Side-chain swaps in a nanobody against an HPr domain-containing protein

The starting design is a nanobody (VHH) modelled against an HPr domain-containing protein from Eubacteriales, or possibly one domain of it. All structures and binding effects described here are computed, and however plausible they look, none has been measured.

Target sequence: MIKVRIRLDRLDDLAELNAAATRMPFDIDLVSGWYVADAKSMVGLFGLDLSSPIRVDIYTDRHSAEPFLRYLRPMMVER

Starting nanobody: QVQLVESGGGLVQAGGSLRLSCAASGFTVSSADMHWYRQAPGKEREWVAAIYAIKGYLHYADSVKGRFTISRDNAKNTVYLQMNSLKPEDTAVYYCNVDLSEWDSDEGNYWGQGTQVTVSS

The predicted pose of the binder on its target:
Amino acid sequence: MIKVRIRLDRLDDLAELNAAATRMPFDIDLVSGWYVADAKSMVGLFGLDLSSPIRVDIYTDRHSAEPFLRYLRPMMVER
Amino acid sequence: QVQLVESGGGLVQAGGSLRLSCAASGFTVSSADMHWYRQAPGKEREWVAAIYAIKGYLHYADSVKGRFTISRDNAKNTVYLQMNSLKPEDTAVYYCNVDLSEWDSDEGNYWGQGTQVTVSS
């Protein structure tokens, strides 16, 4: 599995992230502090604290994850 | 000192079962995200299963879904991997892993020594 850190600047970014994650065939979680959300569940994403960087847990290999990593790359805070 | 010690590996016939144990010290397993990985000879280490600290959420690799179950016993500070319907392709060294960092960092990433699982046809 792959872990990356991202910053989401706006709430509209959550809807776009949800749409991108839903197209992926693998599990994706967003983690902030003690809160875990399924990236494919829009309702769960509203509980995220956007004031801090968010950890993205991607449950596949790097090759399979590349389409989603490419989407995330402009938002990444630690390459 | 953070330590992870795997046990329960061995030789088993295809279709058989094994339960792996990961005894943890230096941290509380219920407060950490715990993983199982495996590495077959000549292959890269691959992720197998995860159990989250938060609510015990679970994830499995597609190759083991329905056959393997990750669990924890907080009283024993131990994580388990119940492996059923074993196949020769499950042959590998199995590693327990914890990442005590909230972020992807080598400083919070700990591995056990591994336990060998061999599945004969």
């Amino acid at each position: 599995m792959i872990k990356v850190r991202i910053r989401l600047d706006r709430l509209d970014d959550l809807a776009e992230l949800n749409a991108a994650a839903t197209r992926m065939p693998f599990d994706i979680d967003l983690v902030s502090g003690w809160y875990v959300a399924d990236a494919k569940s829009m309702v769960g994403l509203f509980g995220l604290d956007l004031s801090s960087p968010i950890r993205v847990d991607i449950y596949t290999d790097r090759h399979s994850a590349e389409p989603f990593l490419r989407y995330l790359r402009p938002m990444m805070v630690e390459r | 000192q953070v330590q992870l010690v795997e046990s329960g590996g061995g030789l088993v016939q295809a279709g058989g079962s094994l339960r792996l144990s990961c005894a943890a010290s230096g941290f509380t397993v219920s407060s950490a995200d715990m993983h199982w990985y495996r590495q077959a000879p000549g292959k890269e280490r691959e992720w197998v299963a995860a159990i989250y600290a938060i609510k015990g959420y679970l994830h499995y690799a597609d190759s083991v879904k329905g056959r393997f179950t990750i669990s924890r016993d907080n009283a024993k500070n131990t994580v388990y991997l119940q492996m059923n319907s074993l196949k020769p392709e499950d042959t590998a060294v199995y590693y327990c892993n914890v990442d005590l960092s909230e972020w992807d960092s080598d400083e919070g990433n700990y591995w056990g020594q591994g336990t060998q699982v061999t599945v004969s046809s």

Residues are numbered sequentially along each chain, without an antibody numbering scheme. The binder sits against the target's strands and neighbouring loops. In CDR1, its D33 forms a salt bridge with target R55, and H35 rests against target M1. Framework W47 lies against target M1 and Y59.

In CDR2, binder Y52 hydrogen-bonds to target D29, D57 and Y59, while H59 hydrogen-bonds to target D27 and D29. Binder I54 and Y57 both contact target V36. In CDR3, D99 pairs with target K3, D104 leans on the same lysine, and the backbone of E102 hydrogen-bonds to target R55. Binder W103 spreads over target R5, P53, I54 and R55.

Each step makes one or more swaps in the baseline, meaning the best design so far, and is compared with it.

Step 1. As long as Y52F, I54G and Y57T are included, the binder is predicted to underperform the baseline by a wide margin. The variant has no reliable placement on the target, so its new contacts are unknown. Phenylalanine lacks the hydroxyl that Y52 offers to target D29, D57 and Y59, glycine removes the side chain lying against target W34 and V36, and threonine replaces another ring that touches V36. Thinning so much of CDR2 at once may be the cause, but no single swap can be blamed. The starting design remains the baseline.

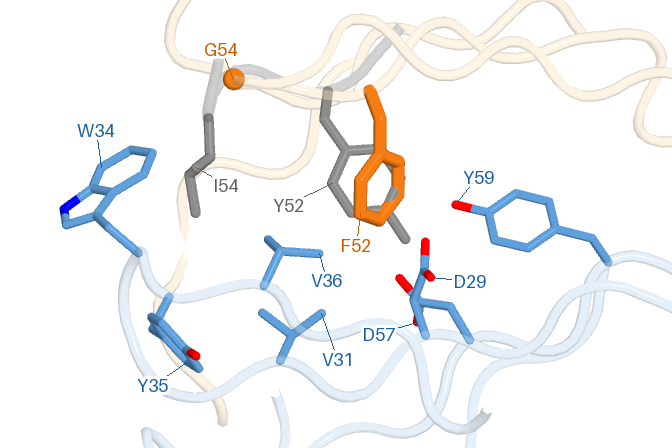
Y52F and I54G near target D29, V36, D57 and Y59, with old side chains in gray, new ones in orange and target residues in blue. Dashes in these pictures mark polar contacts in a single prediction; the text goes by what most predictions agree on, which may be fewer bonds.

Step 2. In the presence of Y52L, Y57D and S101A, predicted binding appears enhanced. Leucine gives up the tyrosine's hydrogen bonds and only grazes target D29, V36 and Y59. The binder's new D57 makes no lasting contact, position 101 makes none before or after, and binder I54 loses its hold on target V36. These losses do not explain the gain, although they suggest that neither tyrosine is essential. All three swaps enter the baseline.

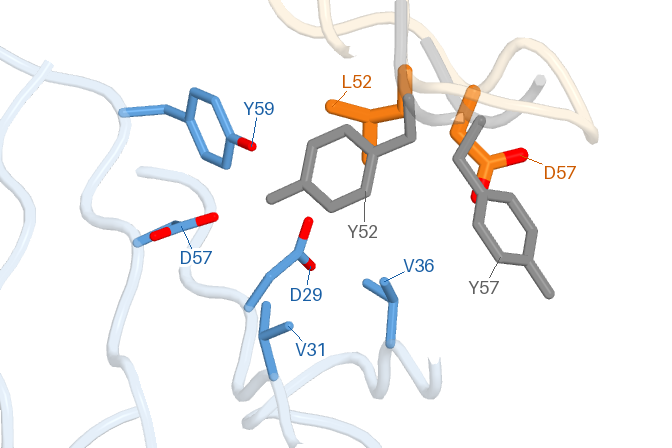
Y52L and Y57D beside target D29, V31, V36, D57 and Y59.

Step 3. Together, H35I and D99S render the binder far less sticky toward the target in the model. No dependable binding position emerges. In the baseline, H35 lies against target M1 and D99 forms a salt bridge with target K3. Uncharged serine cannot keep that bridge, and branched isoleucine has a different shape from the flat histidine ring. Either change could matter, and both are dropped.

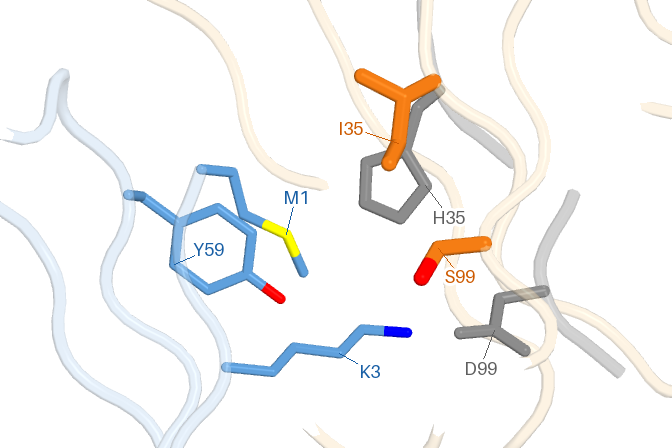
H35I and D99S with target M1, K3 and Y59.

Step 4. The L58D variant's predicted binding falls far below the baseline's. Binder L58 has no persistent contact with the target, and the variant cannot be placed with confidence, so contacts offer no explanation. Leucine may help support CDR2, or an added negative charge may be unwelcome next to H59, which binds target D27 and D29. L58 stays.

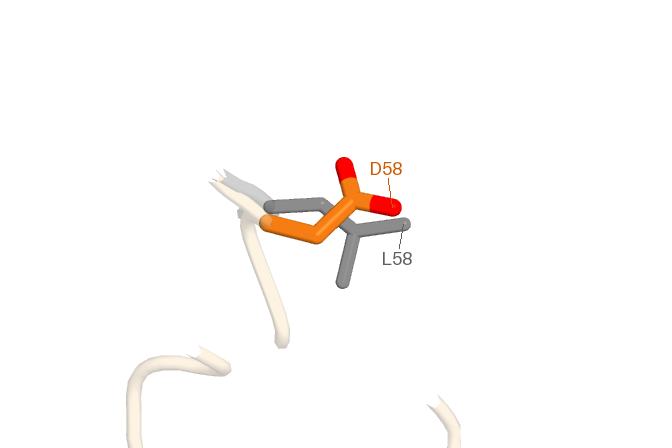
L58D, with no target residue close enough to be drawn.

Step 5. In a word, the prediction for H59Y, E102N and W103Y is worse. Tyrosine at binder position 59 keeps the hydrogen bond to target D27 but loses the one to D29. N102 merely brushes target R5, where E102 had a backbone hydrogen bond to R55. Y103 retains only target P53 from the broad patch that tryptophan covered.

The binder also shifts, bringing its V2 and F27 against target W34 and pulling W47 off target Y59. Binder D33 loses its salt bridge with target R55 and ends up near the like-charged target D29. The new contacts apparently do not make up for these losses, and the baseline is unchanged.

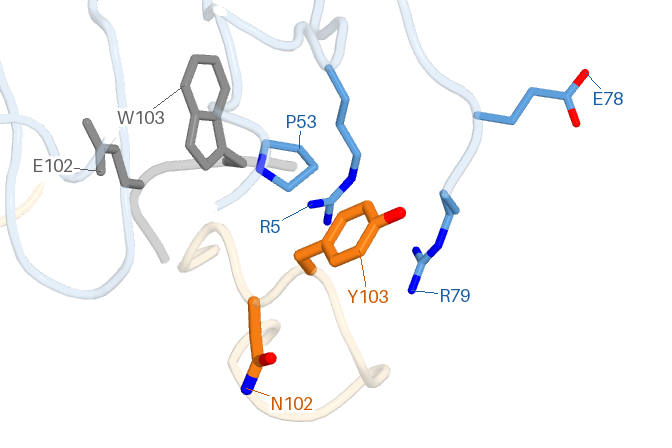
W103Y and E102N near target R5, P53, E78 and R79, with the old binder laid onto the new pose.

Step 6. With E102D included, the binder is expected to track the baseline closely. The shorter aspartate keeps the negative charge, but the backbone hydrogen bond to target R55 gives way to a faint contact with R5. That bond therefore seems to contribute little, which hints that its loss is not the main problem in step 5. E102 is retained.

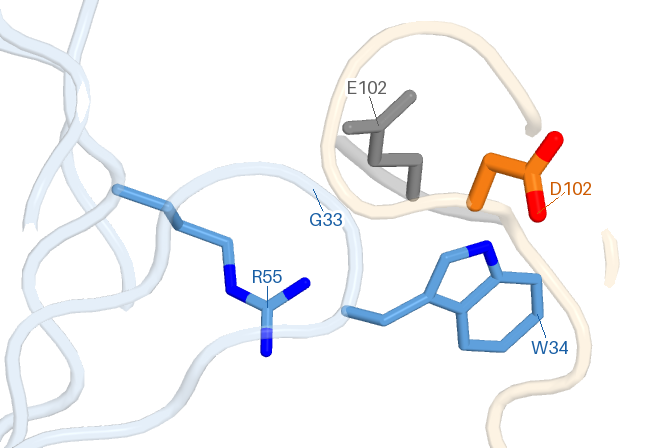
E102D with target G33, W34 and R55.

Step 7. In the presence of L58K, D99E and D104I, computed binding appears diminished. The model finds no trustworthy arrangement for the pair of proteins. Two of the swaps affect residues that meet target K3: glutamate lengthens the side chain that forms the salt bridge, and isoleucine removes a negative charge beside the lysine. The third puts a charge in place of L58, as in step 4 but with the opposite sign. Their effects cannot be separated, and none is kept.

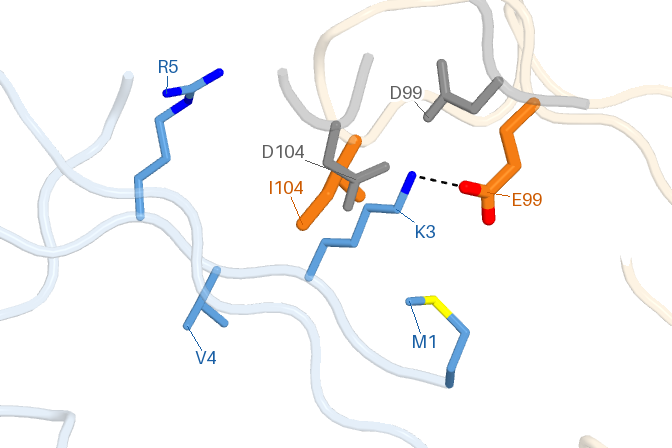
D104I and D99E near target M1, K3, V4 and R5.

Step 8. Combined, D99E, A101P and E102D make the modelled binder less sticky toward the target. Its placement is again uncertain. E102D alone is about neutral, so suspicion falls on the other two swaps or on the combination. Glutamate may fit target K3 less well than aspartate does, while proline could constrain the CDR3 backbone even though A101 has no stable target contact. The baseline stands.

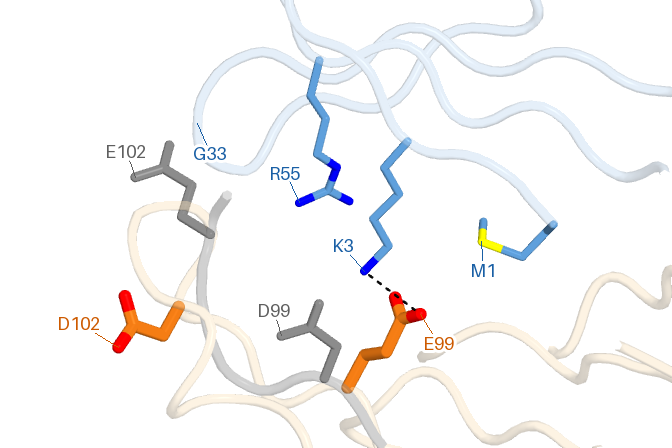
D99E and E102D with target M1, K3, G33 and R55.

Step 9. The L52K variant outperforms the baseline in predicted binding. Where leucine only skims the surface, lysine lies along target D29, forms salt bridges with target D29 and D57, and hydrogen-bonds to target Y59. These are the partners of the original tyrosine, now met by a positive charge that suits the acidic pair. Lysine also comes close to the positive target R55, but the attractions seem to outweigh that repulsion. This single swap is carried forward.

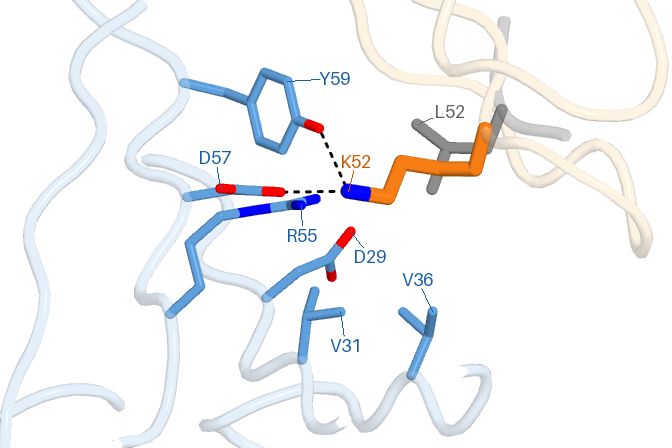
L52K among target D29, V31, V36, R55, D57 and Y59.

Step 10. Summed up briefly, H59Y, D99E and D104E are predicted to be much worse. The variant settles into no convincing position. In the baseline, H59 hydrogen-bonds to target D27 and D29, D99 pairs with target K3, and D104 lightly touches target R5. Every charge is conserved but each side chain grows, so poorer fit is a plausible cause. H59Y and D99E have both appeared in other weaker variants, though never alone. All three swaps are discarded.

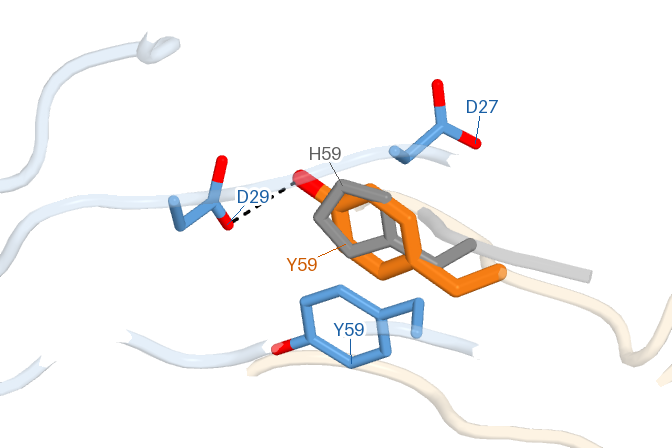
H59Y beside target D27, D29 and Y59.

Step 11. As long as A50I is present, the binder is expected to fall far short of the baseline. Isoleucine still rests against target Y59, as alanine does, but the neighbouring contacts suffer. Binder K52 loses both its close contact and its salt bridge with target D29, and binder H59 loses its hydrogen bond to the same residue. The extra bulk probably holds CDR2 away from this aspartate. A50 is kept.

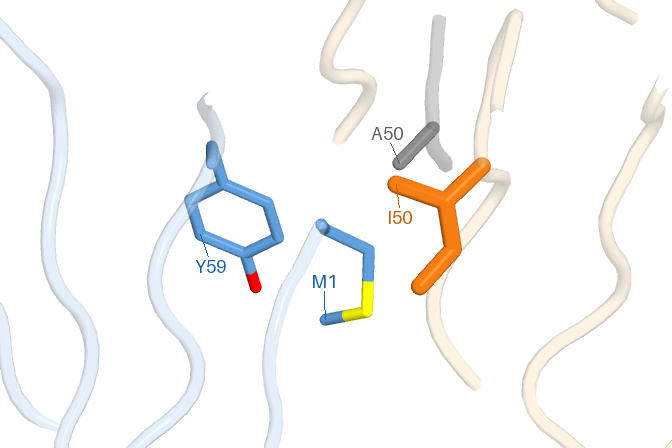
A50I with target M1 and Y59.

Step 12. With S31E and A101D in place, modelled binding appears enhanced. Binder position 31 has no sustained target contact as either serine or glutamate, and D101 adds only a marginal contact with target K3. Extra negative charge may suit a surface bearing K3, R5 and R55, but the contacts say little about the gain, and neither swap is tested alone. Both join the baseline.

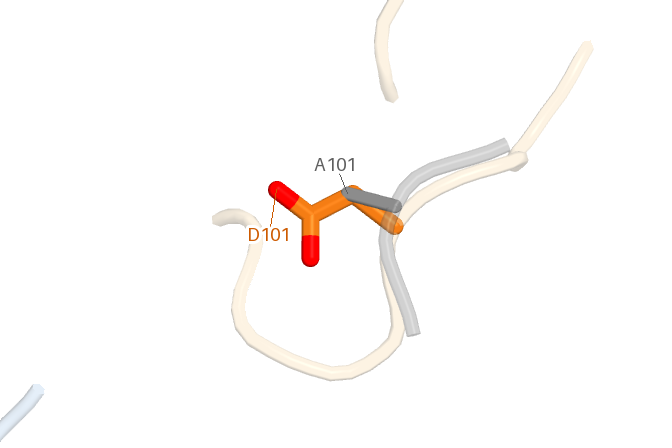
A101D, with no target residue near enough to be drawn.

Step 13. The pair A50L and D101R renders the binder much less sticky toward the target in the prediction. No reliable complex results. Leucine enlarges the residue against target Y59 and may crowd the site as isoleucine seems to in step 11. Arginine reverses the charge at a position that brushes target K3, which could add repulsion. Neither swap is adopted.

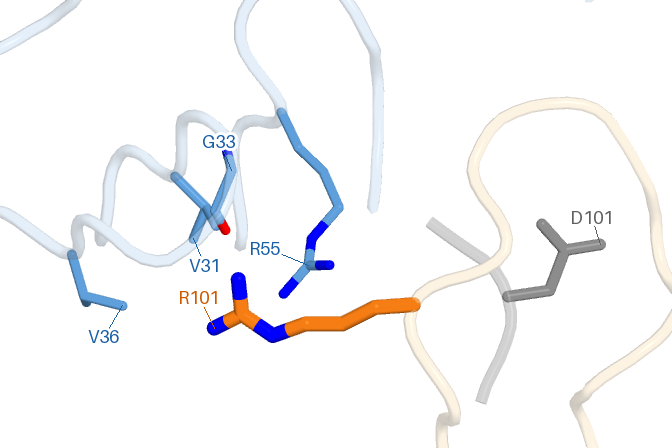
D101R near target V31, G33, V36 and R55, with the variant laid onto the earlier design's pose.

Step 14. The variant carrying H59G, D99E and D104T greatly underperforms the baseline in computed binding. Its position on the target is unresolved. Glycine removes the side chain that bonds to target D27 and D29 and rests on target Y59. D99E again alters the partner of target K3, and threonine takes away a negative charge that just reaches that lysine. The loss cannot be assigned among them, and the baseline is retained.

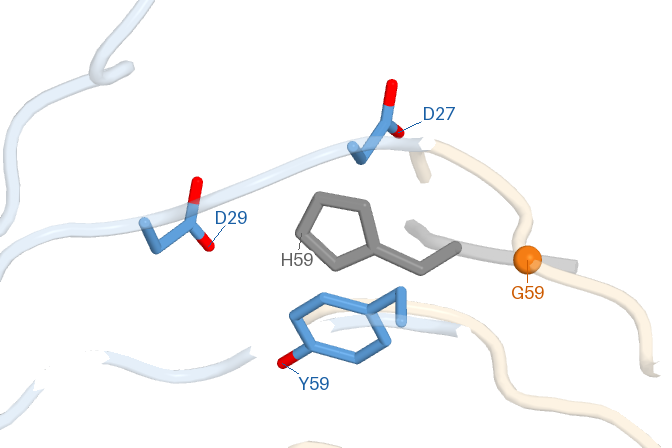
H59G with target D27, D29 and Y59.

Step 15. In short, the forecast for D33W and L58R is far worse. The model cannot seat this variant with any certainty. Binder D33 forms a salt bridge with target R55 while sitting near the like-charged target D57. Tryptophan would relieve that repulsion, but it gives up the bridge and brings a large ring into a polar spot. L58R may contribute too, since every variant with a charge at that position fares worse. Both swaps are set aside.

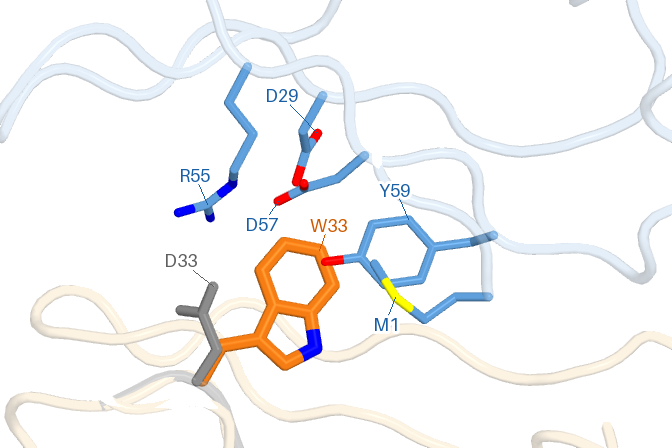
D33W near target M1, D29, R55, D57 and Y59, with the variant laid onto the earlier design's pose.

Step 16. With D33Y included, the binder is predicted to trail the baseline by a large margin. It too lacks a dependable placement, and here the aromatic swap is made alone. Tyrosine can form hydrogen bonds but cannot replace the charge that pairs with target R55. The lost salt bridge, the added bulk or both probably account for the drop. D33 stays.

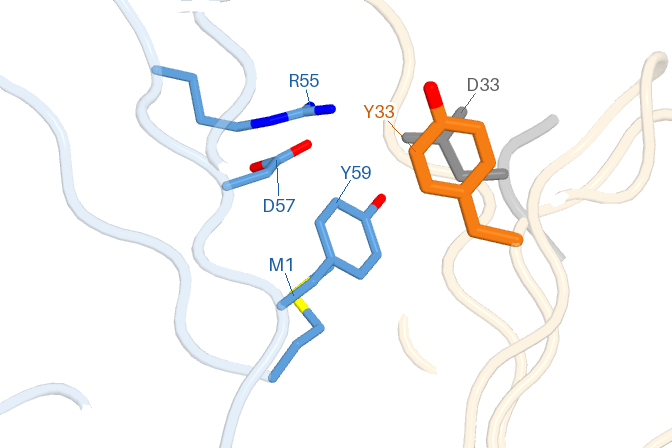
D33Y with target M1, R55, D57 and Y59.

The best design overall is the one from step 12. It differs from the start by S31E, Y52K, Y57D and S101D, and its predicted binding is far better, although confidence in the modelled interface is only moderate.

Final nanobody: QVQLVESGGGLVQAGGSLRLSCAASGFTVSEADMHWYRQAPGKEREWVAAIKAIKGDLHYADSVKGRFTISRDNAKNTVYLQMNSLKPEDTAVYYCNVDLDEWDSDEGNYWGQGTQVTVSS

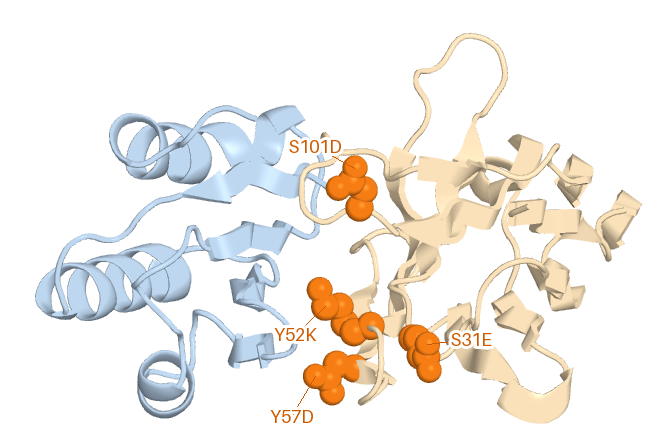
The whole final complex, with the target in pale blue, the binder in pale orange and side chains that differ from the start as orange spheres.

The predictions favor a binder that matches the target's alternating charges. The clearest gain comes from lysine at binder position 52, which reaches target D29, D57 and Y59. Aspartate at 33 answers target R55, and histidine at 59 bonds to target D27 and D29. Aspartate at 99 pairs with target K3, and every variant that replaces it is predicted to be weaker, though always alongside other swaps.

Around these polar contacts, the favored design keeps a small alanine at 50 against target Y59, H35 and W47 against target M1, and Y37 hydrogen-bonded to the backbone of M1. A broad tryptophan at 103 covers target R5, P53, V77 and R79. Acidic residues at 31 and 101 are favored as a pair, and position 102 accepts either glutamate or aspartate. The predictions argue against added bulk at 50, aromatic rings at 33, and a charged replacement for L58, even though that leucine makes no lasting contact with the target.